User: The target is a transcriptional regulator with an XRE-family HTH domain, from Bacillaceae.

Target sequence: MLDFEEMKLGRFFEDLRRMHRKSQDDLQTDANLDRRTISNLENDKTKPSFETLVKLACAYDMLPSELFLEMEKRTNLLECLKKNNTESE

Starting minibinder: MKSLDELFWEFIFALFRVRRNEDYTLEDIERFAYEQKRKFVEYVDRVLDDDDDDDDDDELFEMLKAFLAMMRGMFERLFKRLRRLESSQ

Structure prediction before any mutation:
């Protein structure tokens, strides 16, 4: 099982938001997401749902696949997957 | 019953498993695409079987379109990456 804190997705979401020059309040409005949801994602407290990722992609004028590739590029997700697979076997 | 979020994260982990293999091949992409398309179709079939719920089909349809677009985008990027790796020879 993957630990979202080890994947460092929260930093990715915060950096992406800042790159688009949005406050958390701006993103809450633009993505139609609760501020608590945004805060939890940025603090590595929750795994993003598919709906949440779609809403974020729309707010950033990105395709979901584009958002997801940025997540892969900017996080250690591949290393976390490799590590967890080895330990699971 | 598997949720859309579970299907999404299973897709993501399977995608990363393919991408972390530096020697992945066209066959690996085709197998990955076939398996994920089959899982998506099975999910859609289940959801349509249970569509006796309320009339909020527009939101469901938007989520299904977004999921399909994500899968197509990721398949395309795997092909493009493979072509770049092979053409560097």

Reply: All structures and effects on binding described here are computed predictions rather than measurements.

User: Would you expect Met74 to Leu to help this binder engage the target?

Reply: No, predicted engagement seems unaffected. In the binder's third helix, Met74 rests against the target's Ser65 and Phe68, whereas Leu reaches Leu69 instead. One modest contact patch apparently substitutes for another, and the starting design remains the baseline.

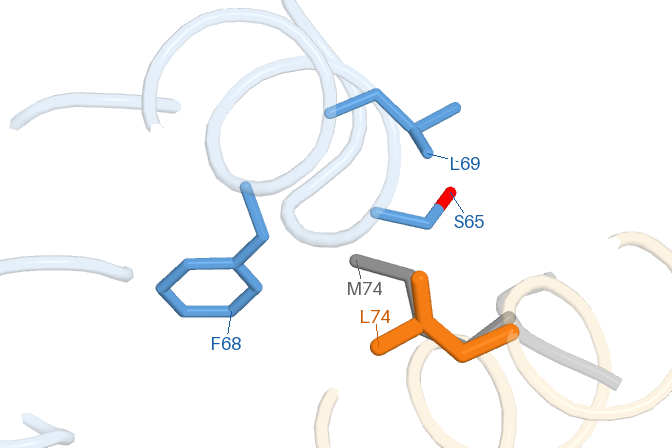
Binder Met74 to Leu near target Ser65, Phe68 and Leu69, with the old side chain gray, the new one orange and target residues blue. Each close-up shows one of several predicted models, with close polar atoms joined by dashes; only those that persist from model to model count as bonds in the text.

User: Do Leu26 to Glu, Ile29 to Val and Met74 to Arg together make a better or a worse binder?

Reply: A worse one, by prediction, with no reliable bound arrangement. Arg74 brings charge beside the target's Phe68, while the other mutations alter second-helix residues that have no steady target contact and may support the fold. Any could be responsible, and none is kept.

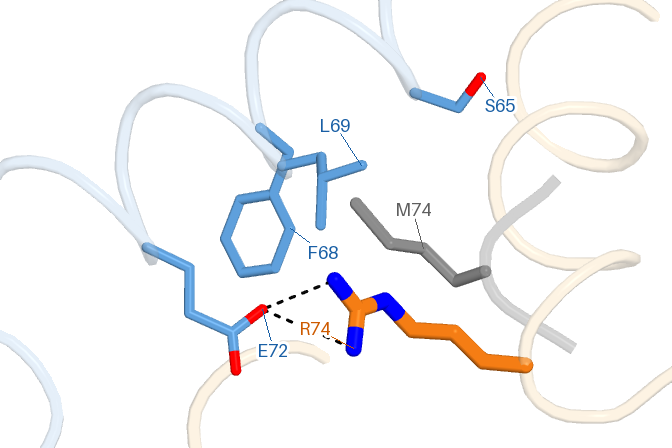
Binder Met74 to Arg, with target Ser65, Phe68, Leu69 and Glu72.

User: Is binding diminished in the variant with Phe16 to Ile, Arg17 to Gln and Met63 to Ser?

Reply: Yes, predicted binding is diminished, and the binder's placement becomes uncertain. In the baseline, first-helix Phe16 meets the target's Leu77 and Leu81, third-helix Met63 meets its Glu51 and Val54, and Arg17 has no steady partner. Shrinking both hydrophobic residues at once may cost too much packing. The baseline stands.

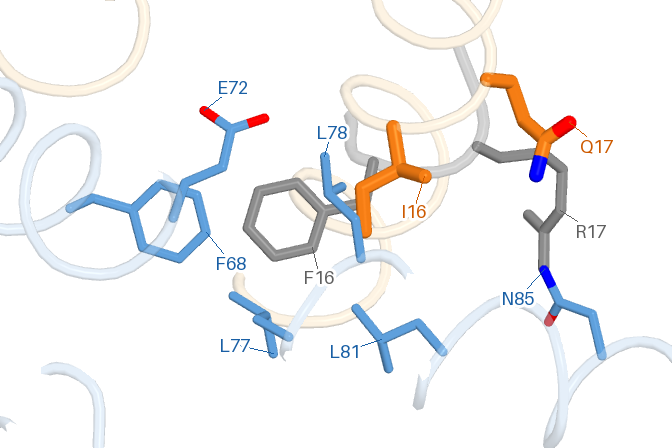
Binder Phe16 to Ile and Arg17 to Gln, with target residues including Leu77, Leu78 and Leu81.

User: Should I expect Arg17 to Glu to leave binding intact, or change it?

Reply: It should leave it intact. Neither side chain touches the target consistently, which probably explains why reversing the charge matters so little. The baseline keeps Arg17.

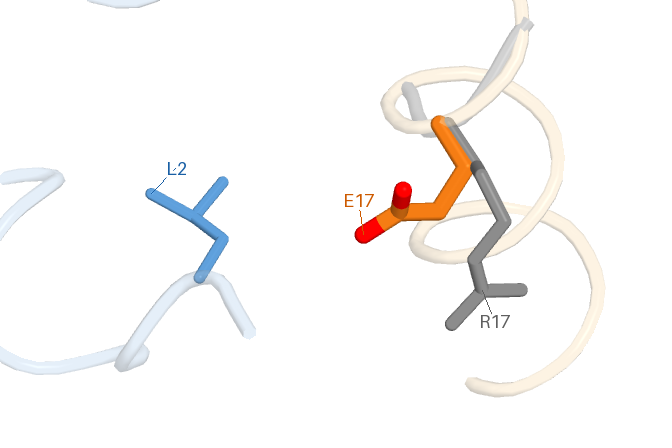
Binder Arg17 to Glu near target Leu2, with the old binder laid onto the new pose.

User: Do Phe13 to Val and Phe67 to Tyr compromise binding relative to the baseline?

Reply: No, the variant is predicted to match it. Val13 retains the contact with target Leu2 and adds Leu81, while Tyr67 lies against target Phe50 just as Phe did. Binder Arg17 gains a hydrogen bond to target Asn85, but Arg20 leaves that residue and Trp9 leaves target Phe4. These exchanges seem to balance, and neither mutation is adopted.

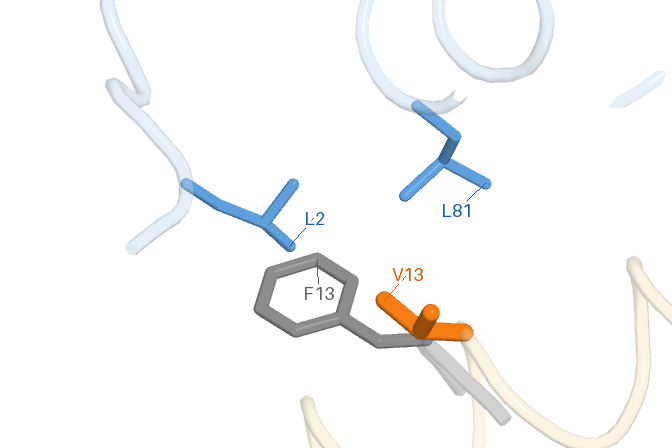
Binder Phe13 to Val, with target Leu2 and Leu81.

User: If the Met70 to Phe variant were made, would it lose grip on the target?

Reply: No, its predicted grip tightens. From the third helix, Met70 reaches only the target's Phe50, but Phe also meets Pro64, Ser65 and Phe68. A broad, rigid ring plausibly fills this largely hydrophobic patch better than a slender, flexible chain. Although binder Trp9 loses target Phe4 and binder Phe16 loses Leu77, this becomes the baseline.

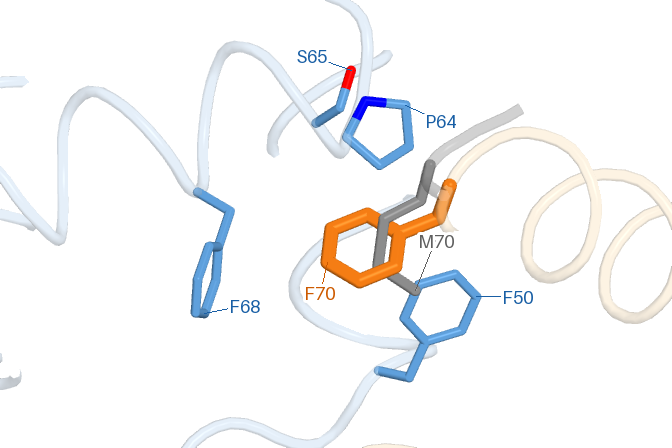
Binder Met70 to Phe, with target Phe50, Pro64, Ser65 and Phe68.

User: Would you expect Leu4 to Gln, Phe13 to Tyr and Arg19 to Asn to help engagement?

Reply: No, they should hinder it severely. All lie in the first helix. Position 4 only grazes target Phe50 either way, and Tyr13 keeps target Leu81 but loses Leu2. Short, neutral Asn19 cannot reproduce Arg's salt bridge to target Glu72. That loss is a plausible cause, though this variant does not isolate it. All three are dropped.

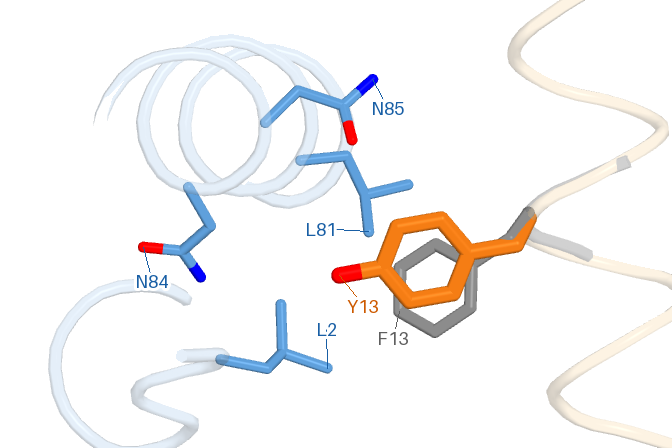
Binder Phe13 to Tyr, with target Leu2, Leu81, Asn84 and Asn85.

User: Is the binder better or worse with Trp9 to Tyr, Phe67 to Tyr and Met74 to Gln?

Reply: Better, according to the prediction. Tyr9 preserves Trp's hydrogen bond to the backbone of target Pro48 and its contact with Lys47, though it packs less against Pro48. Tyr67 stays on target Phe50. Gln74 brushes target Ser65, Phe68 and Glu72, where Met leaned on Ser65, and binder Phe8 loses Phe68. These contacts do not readily explain the gain, and all three mutations enter the baseline together.

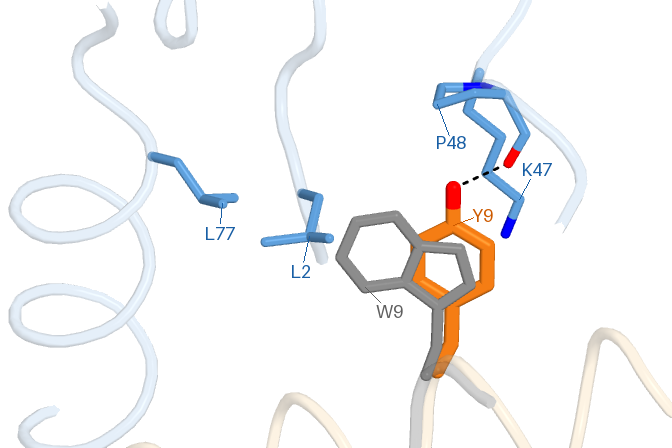
Binder Trp9 to Tyr, with target Leu2, Lys47, Pro48 and Leu77.

User: Is binding diminished with Phe8 to Ile, Arg20 to His and Met63 to Ile?

Reply: Yes, sharply in the prediction, which finds no dependable docking. In the baseline, Phe8 contacts the target's Phe50 and Leu53, and Met63 its Phe50, Glu51 and Val54. Arg20 touches target Asn85 and forms a salt bridge with Glu89. Branched Ile residues may fit poorly around Phe50, and His is shorter than Arg and mostly uncharged, but these effects cannot be separated. The baseline is unchanged.

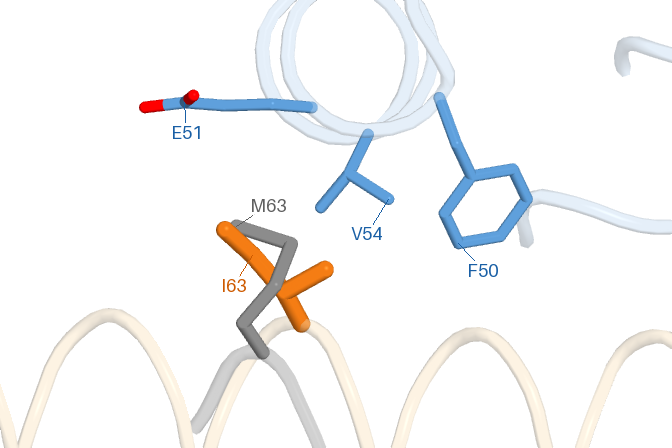
Binder Met63 to Ile, with target Phe50, Glu51 and Val54.

User: Should Phe16 to Leu, Phe70 to Met and Glu86 to Ala leave binding intact, or change it?

Reply: They should change it, much for the worse. Met70 only skims the target's Phe50, Pro64 and Ser65, and loses Phe68. Leu16 meets target Leu77 and Leu81, where Phe reached Phe68, Glu72, Leu78 and Leu81. Position 86 has no steady contact either way. Since Phe70 helped by itself, its removal is the likeliest cause. Nothing is carried forward.

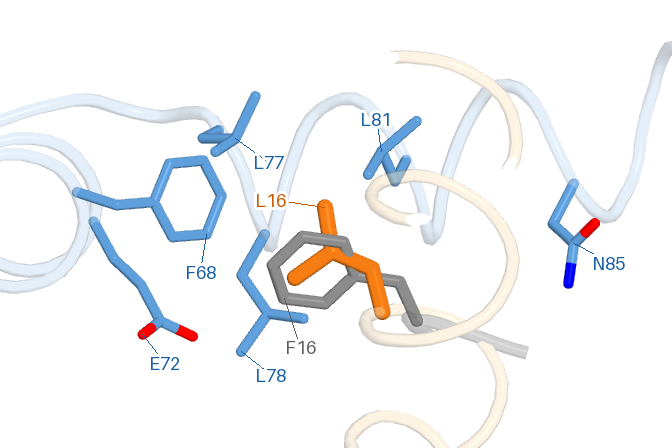
Binder Phe16 to Leu, with target residues including Phe68, Glu72, Leu77 and Leu81.

User: Do Phe16 to Leu and Gly73 to Ala compromise binding relative to the baseline?

Reply: No, they are a predicted improvement, and both join the baseline. Leu16 retains only target Leu81, position 73 still just brushes target Ser65, and binder Arg20 loses Asn85, so contacts do not account for the gain. Ala favors helices more than Gly and may steady the third helix, although neither mutation is tested alone. The result also suggests Leu16 was not the main problem in the previous variant.

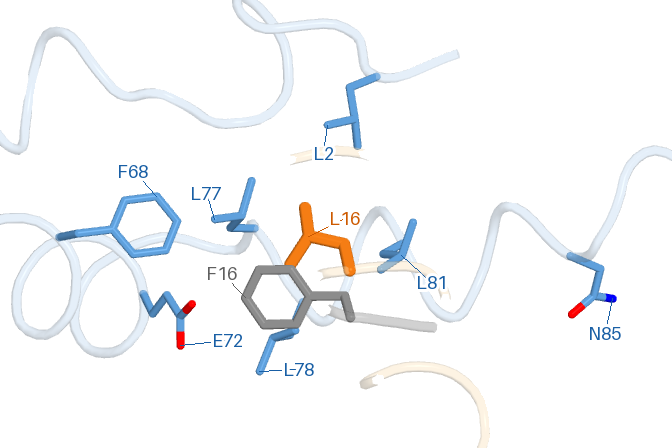
Binder Phe16 to Leu, with target residues including Phe68, Leu78 and Leu81.

User: Would the Leu15 to Tyr variant lose grip on the target?

Reply: No, its grip is expected to tighten. Leu15, in the first helix, hardly reaches the target's Phe68, while Tyr settles against both Phe68 and Glu72. A longer aromatic side chain with a polar tip seems well suited to a ring lying next to an acid. Binder Arg20 also regains target Asn85, and Tyr15 enters the baseline.

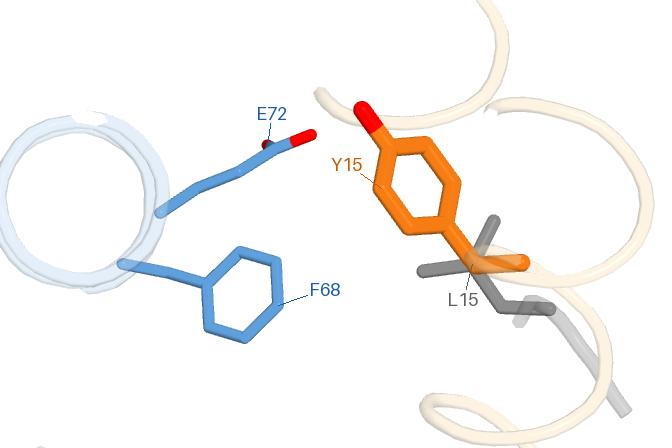
Binder Leu15 to Tyr, with target Phe68 and Glu72.

User: Would you expect Phe13 to Glu and Glu59 to Arg to help engagement?

Reply: No, engagement looks unaffected in the prediction. Glu13 exchanges the target's Leu2 and Leu81 for Met1, and third-helix position 59 has no steady contact with either charge. Binder Arg20 loses target Asn85 and Met63 loses Phe50, at no evident net cost. Together with the Val13 variant, this suggests position 13 needs no ring. The baseline stays as it is.

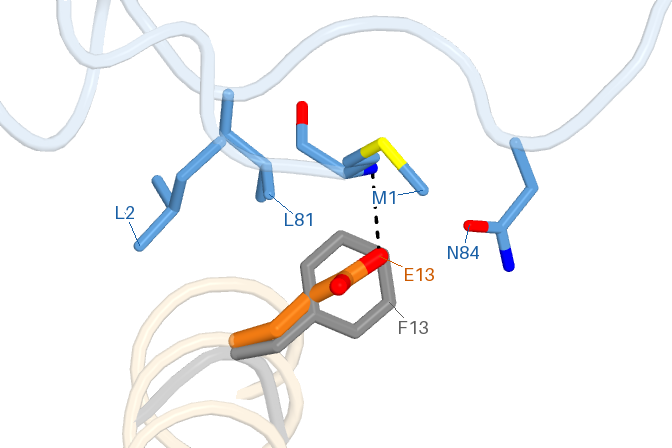
Binder Phe13 to Glu, with target Met1, Leu2, Leu81 and Asn84.

User: Do Phe8 to Trp, Leu16 to Thr and Arg77 to Lys give a better or a worse binder?

Reply: A better one, as modelled, and all three pass into the baseline. Trp8 keeps the target's Phe50 and Leu53 and extends to Pro48 and Ser49. Thr16 holds target Leu78 and Leu81 but releases Leu77. Lys77, like Arg, touches target Leu69 and forms a salt bridge with Glu72.

Elsewhere, binder Ile12 gains target Leu2, Phe70 gains Leu53, and Arg20 trades Lys82 and Asn85 for a hydrogen bond to the Leu78 backbone. The larger ring and smaller Thr may seat the first helix better, but this variant cannot divide the credit.

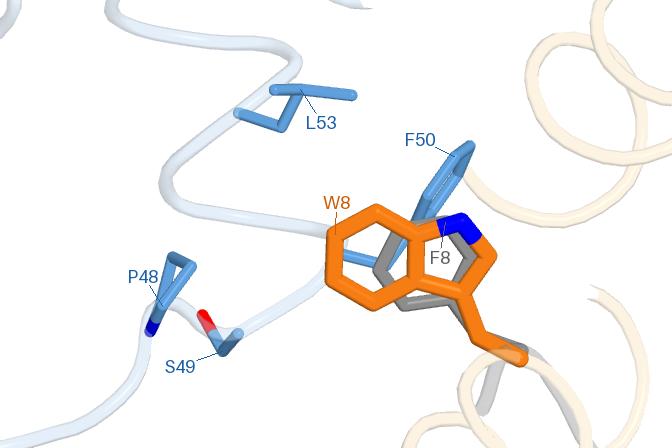
Binder Phe8 to Trp, with target Pro48, Ser49, Phe50 and Leu53.

User: Is binding diminished in the Thr16 to Tyr variant?

Reply: Yes, it is predicted to weaken. Tyr keeps the target's Leu78 and Leu81 and adds Lys82, but its neighbors rearrange. Binder Trp8, Ile12 and Arg20 gain target Phe68, Leu81 and Asn85 respectively, while Ile12 loses Leu2, Phe13 loses Met1 and Tyr15 loses Phe68. The bulky ring may shift the helix into a less favorable position, so Thr16 stays.

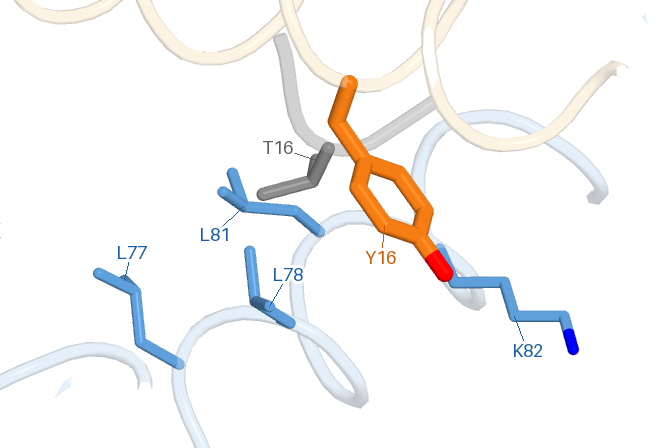
Binder Thr16 to Tyr, with target Leu77, Leu78, Leu81 and Lys82.

User: Should I expect Trp8 to Phe and Arg17 to Glu to leave binding intact, or change it?

Reply: Expect a change for the worse. Phe8 gives up the target's Pro48 and Ser49, and Glu17 loses Arg's faint touch on Leu81. Binder Arg20 also lets go of target Leu78, and Phe70 of Leu53. Glu17 was harmless in the starting design, so the smaller ring is the likelier cause, though the surroundings have changed since. Neither mutation is kept.

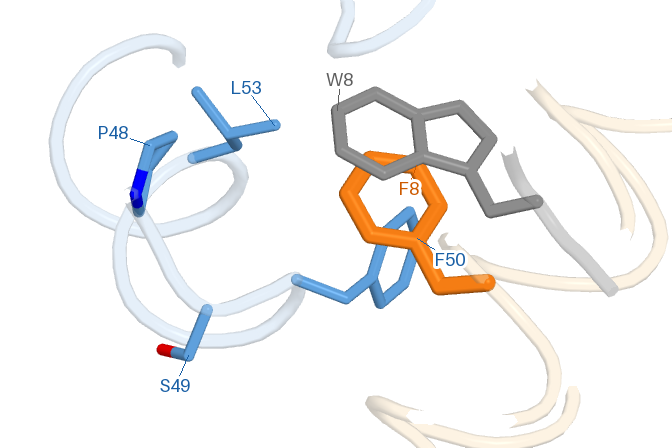
Binder Trp8 to Phe, with target Pro48, Ser49, Phe50 and Leu53.

User: Does Arg19 to Lys compromise binding relative to the baseline?

Reply: Yes, it greatly compromises predicted binding. Lys still forms the salt bridge with target Glu72 but loses Arg's packing against Leu78. Binder Arg20 also loses its packing and hydrogen bond there, and Ile12 loses target Leu2, although Ala66 gains Val54. Charge alone seems insufficient: Arg's longer reach and flat guanidinium group may brace this end of the interface. The baseline retains Arg19.

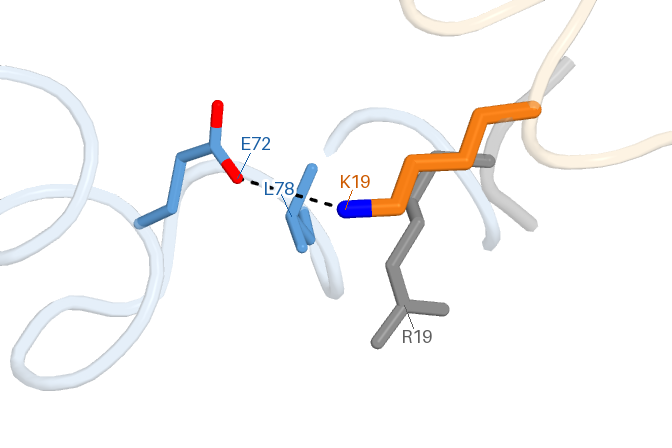
Binder Arg19 to Lys, with target Glu72 and Leu78.

User: If the Gln74 to Leu variant were made, would it lose grip?

Reply: Yes, its modelled grip loosens, so Gln74 stays. Leu keeps the target's Phe68 and adds Ser65, yet binder Ile12 loses target Leu2, Phe13 loses Met1, and Arg20 loses its hydrogen bond to Leu78. The local contacts do not explain the decline. Leu merely matched Met earlier, so this position may prefer a neutral polar side chain to a hydrophobic one.

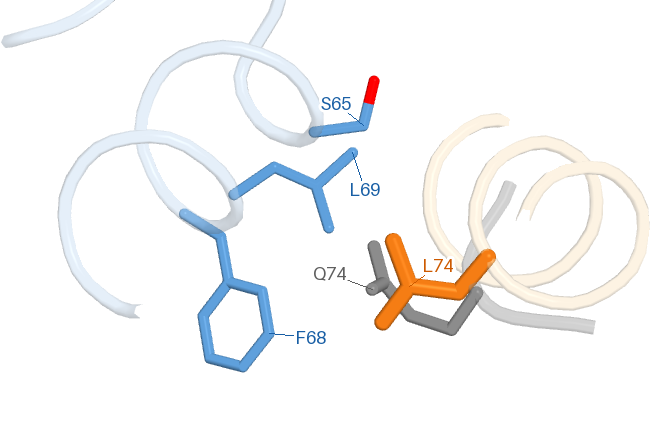
Binder Gln74 to Leu, with target Ser65, Phe68 and Leu69.

User: Which design is best overall?

Reply: The baseline reached with Trp8, Thr16 and Lys77, which also carries Tyr9, Tyr15, Tyr67, Phe70, Ala73 and Gln74. It is predicted to bind far better than the start, with a confidently modelled interface.

Final sequence: MKSLDELWYEFIFAYTRVRRNEDYTLEDIERFAYEQKRKFVEYVDRVLDDDDDDDDDDELFEMLKAYLAFMRAQFEKLFKRLRRLESSQ

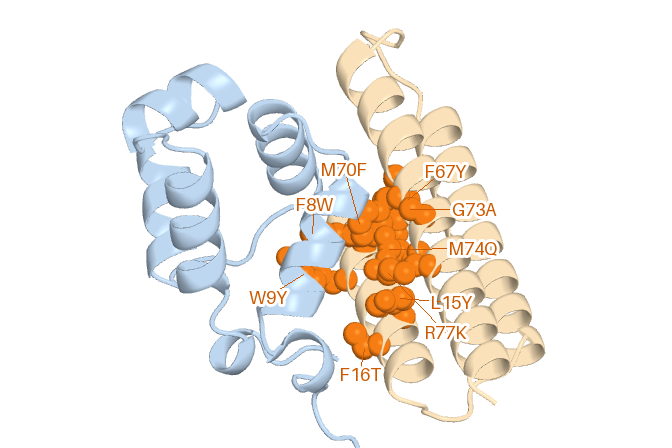
The whole final complex, with the target pale blue, the binder pale orange and side chains that differ from the start as orange spheres.

User: What does this target want from a binder?

Reply: The predictions favor aromatic packing around the target's Phe50, Leu53 and Phe68, supplied by the binder's first and third helices. Phe70 and Tyr15 each help in isolation, and Trp8 has support from combined mutations. Binder Ile12, Met63, Ala66 and Tyr67 complete that surface, while Asp5 and Tyr9 hydrogen-bond to the target backbone at Phe50 and Pro48.

Beside this patch, the target's Glu72 takes salt bridges from binder Arg19 and Lys77 and a hydrogen bond from Tyr15. Position 19 favors Arg specifically, which joins Arg20 and compact Thr16 against target Leu78. Position 74 favors Gln over Leu, while positions 13, 17 and 59 appear more tolerant.

The predictions argue against Lys at binder position 19, bulky Tyr at 16, and smaller side chains at 70 or, less certainly, 8. They also caution against judging a mutation by its own contacts, since an added contact can accompany losses elsewhere along the interface.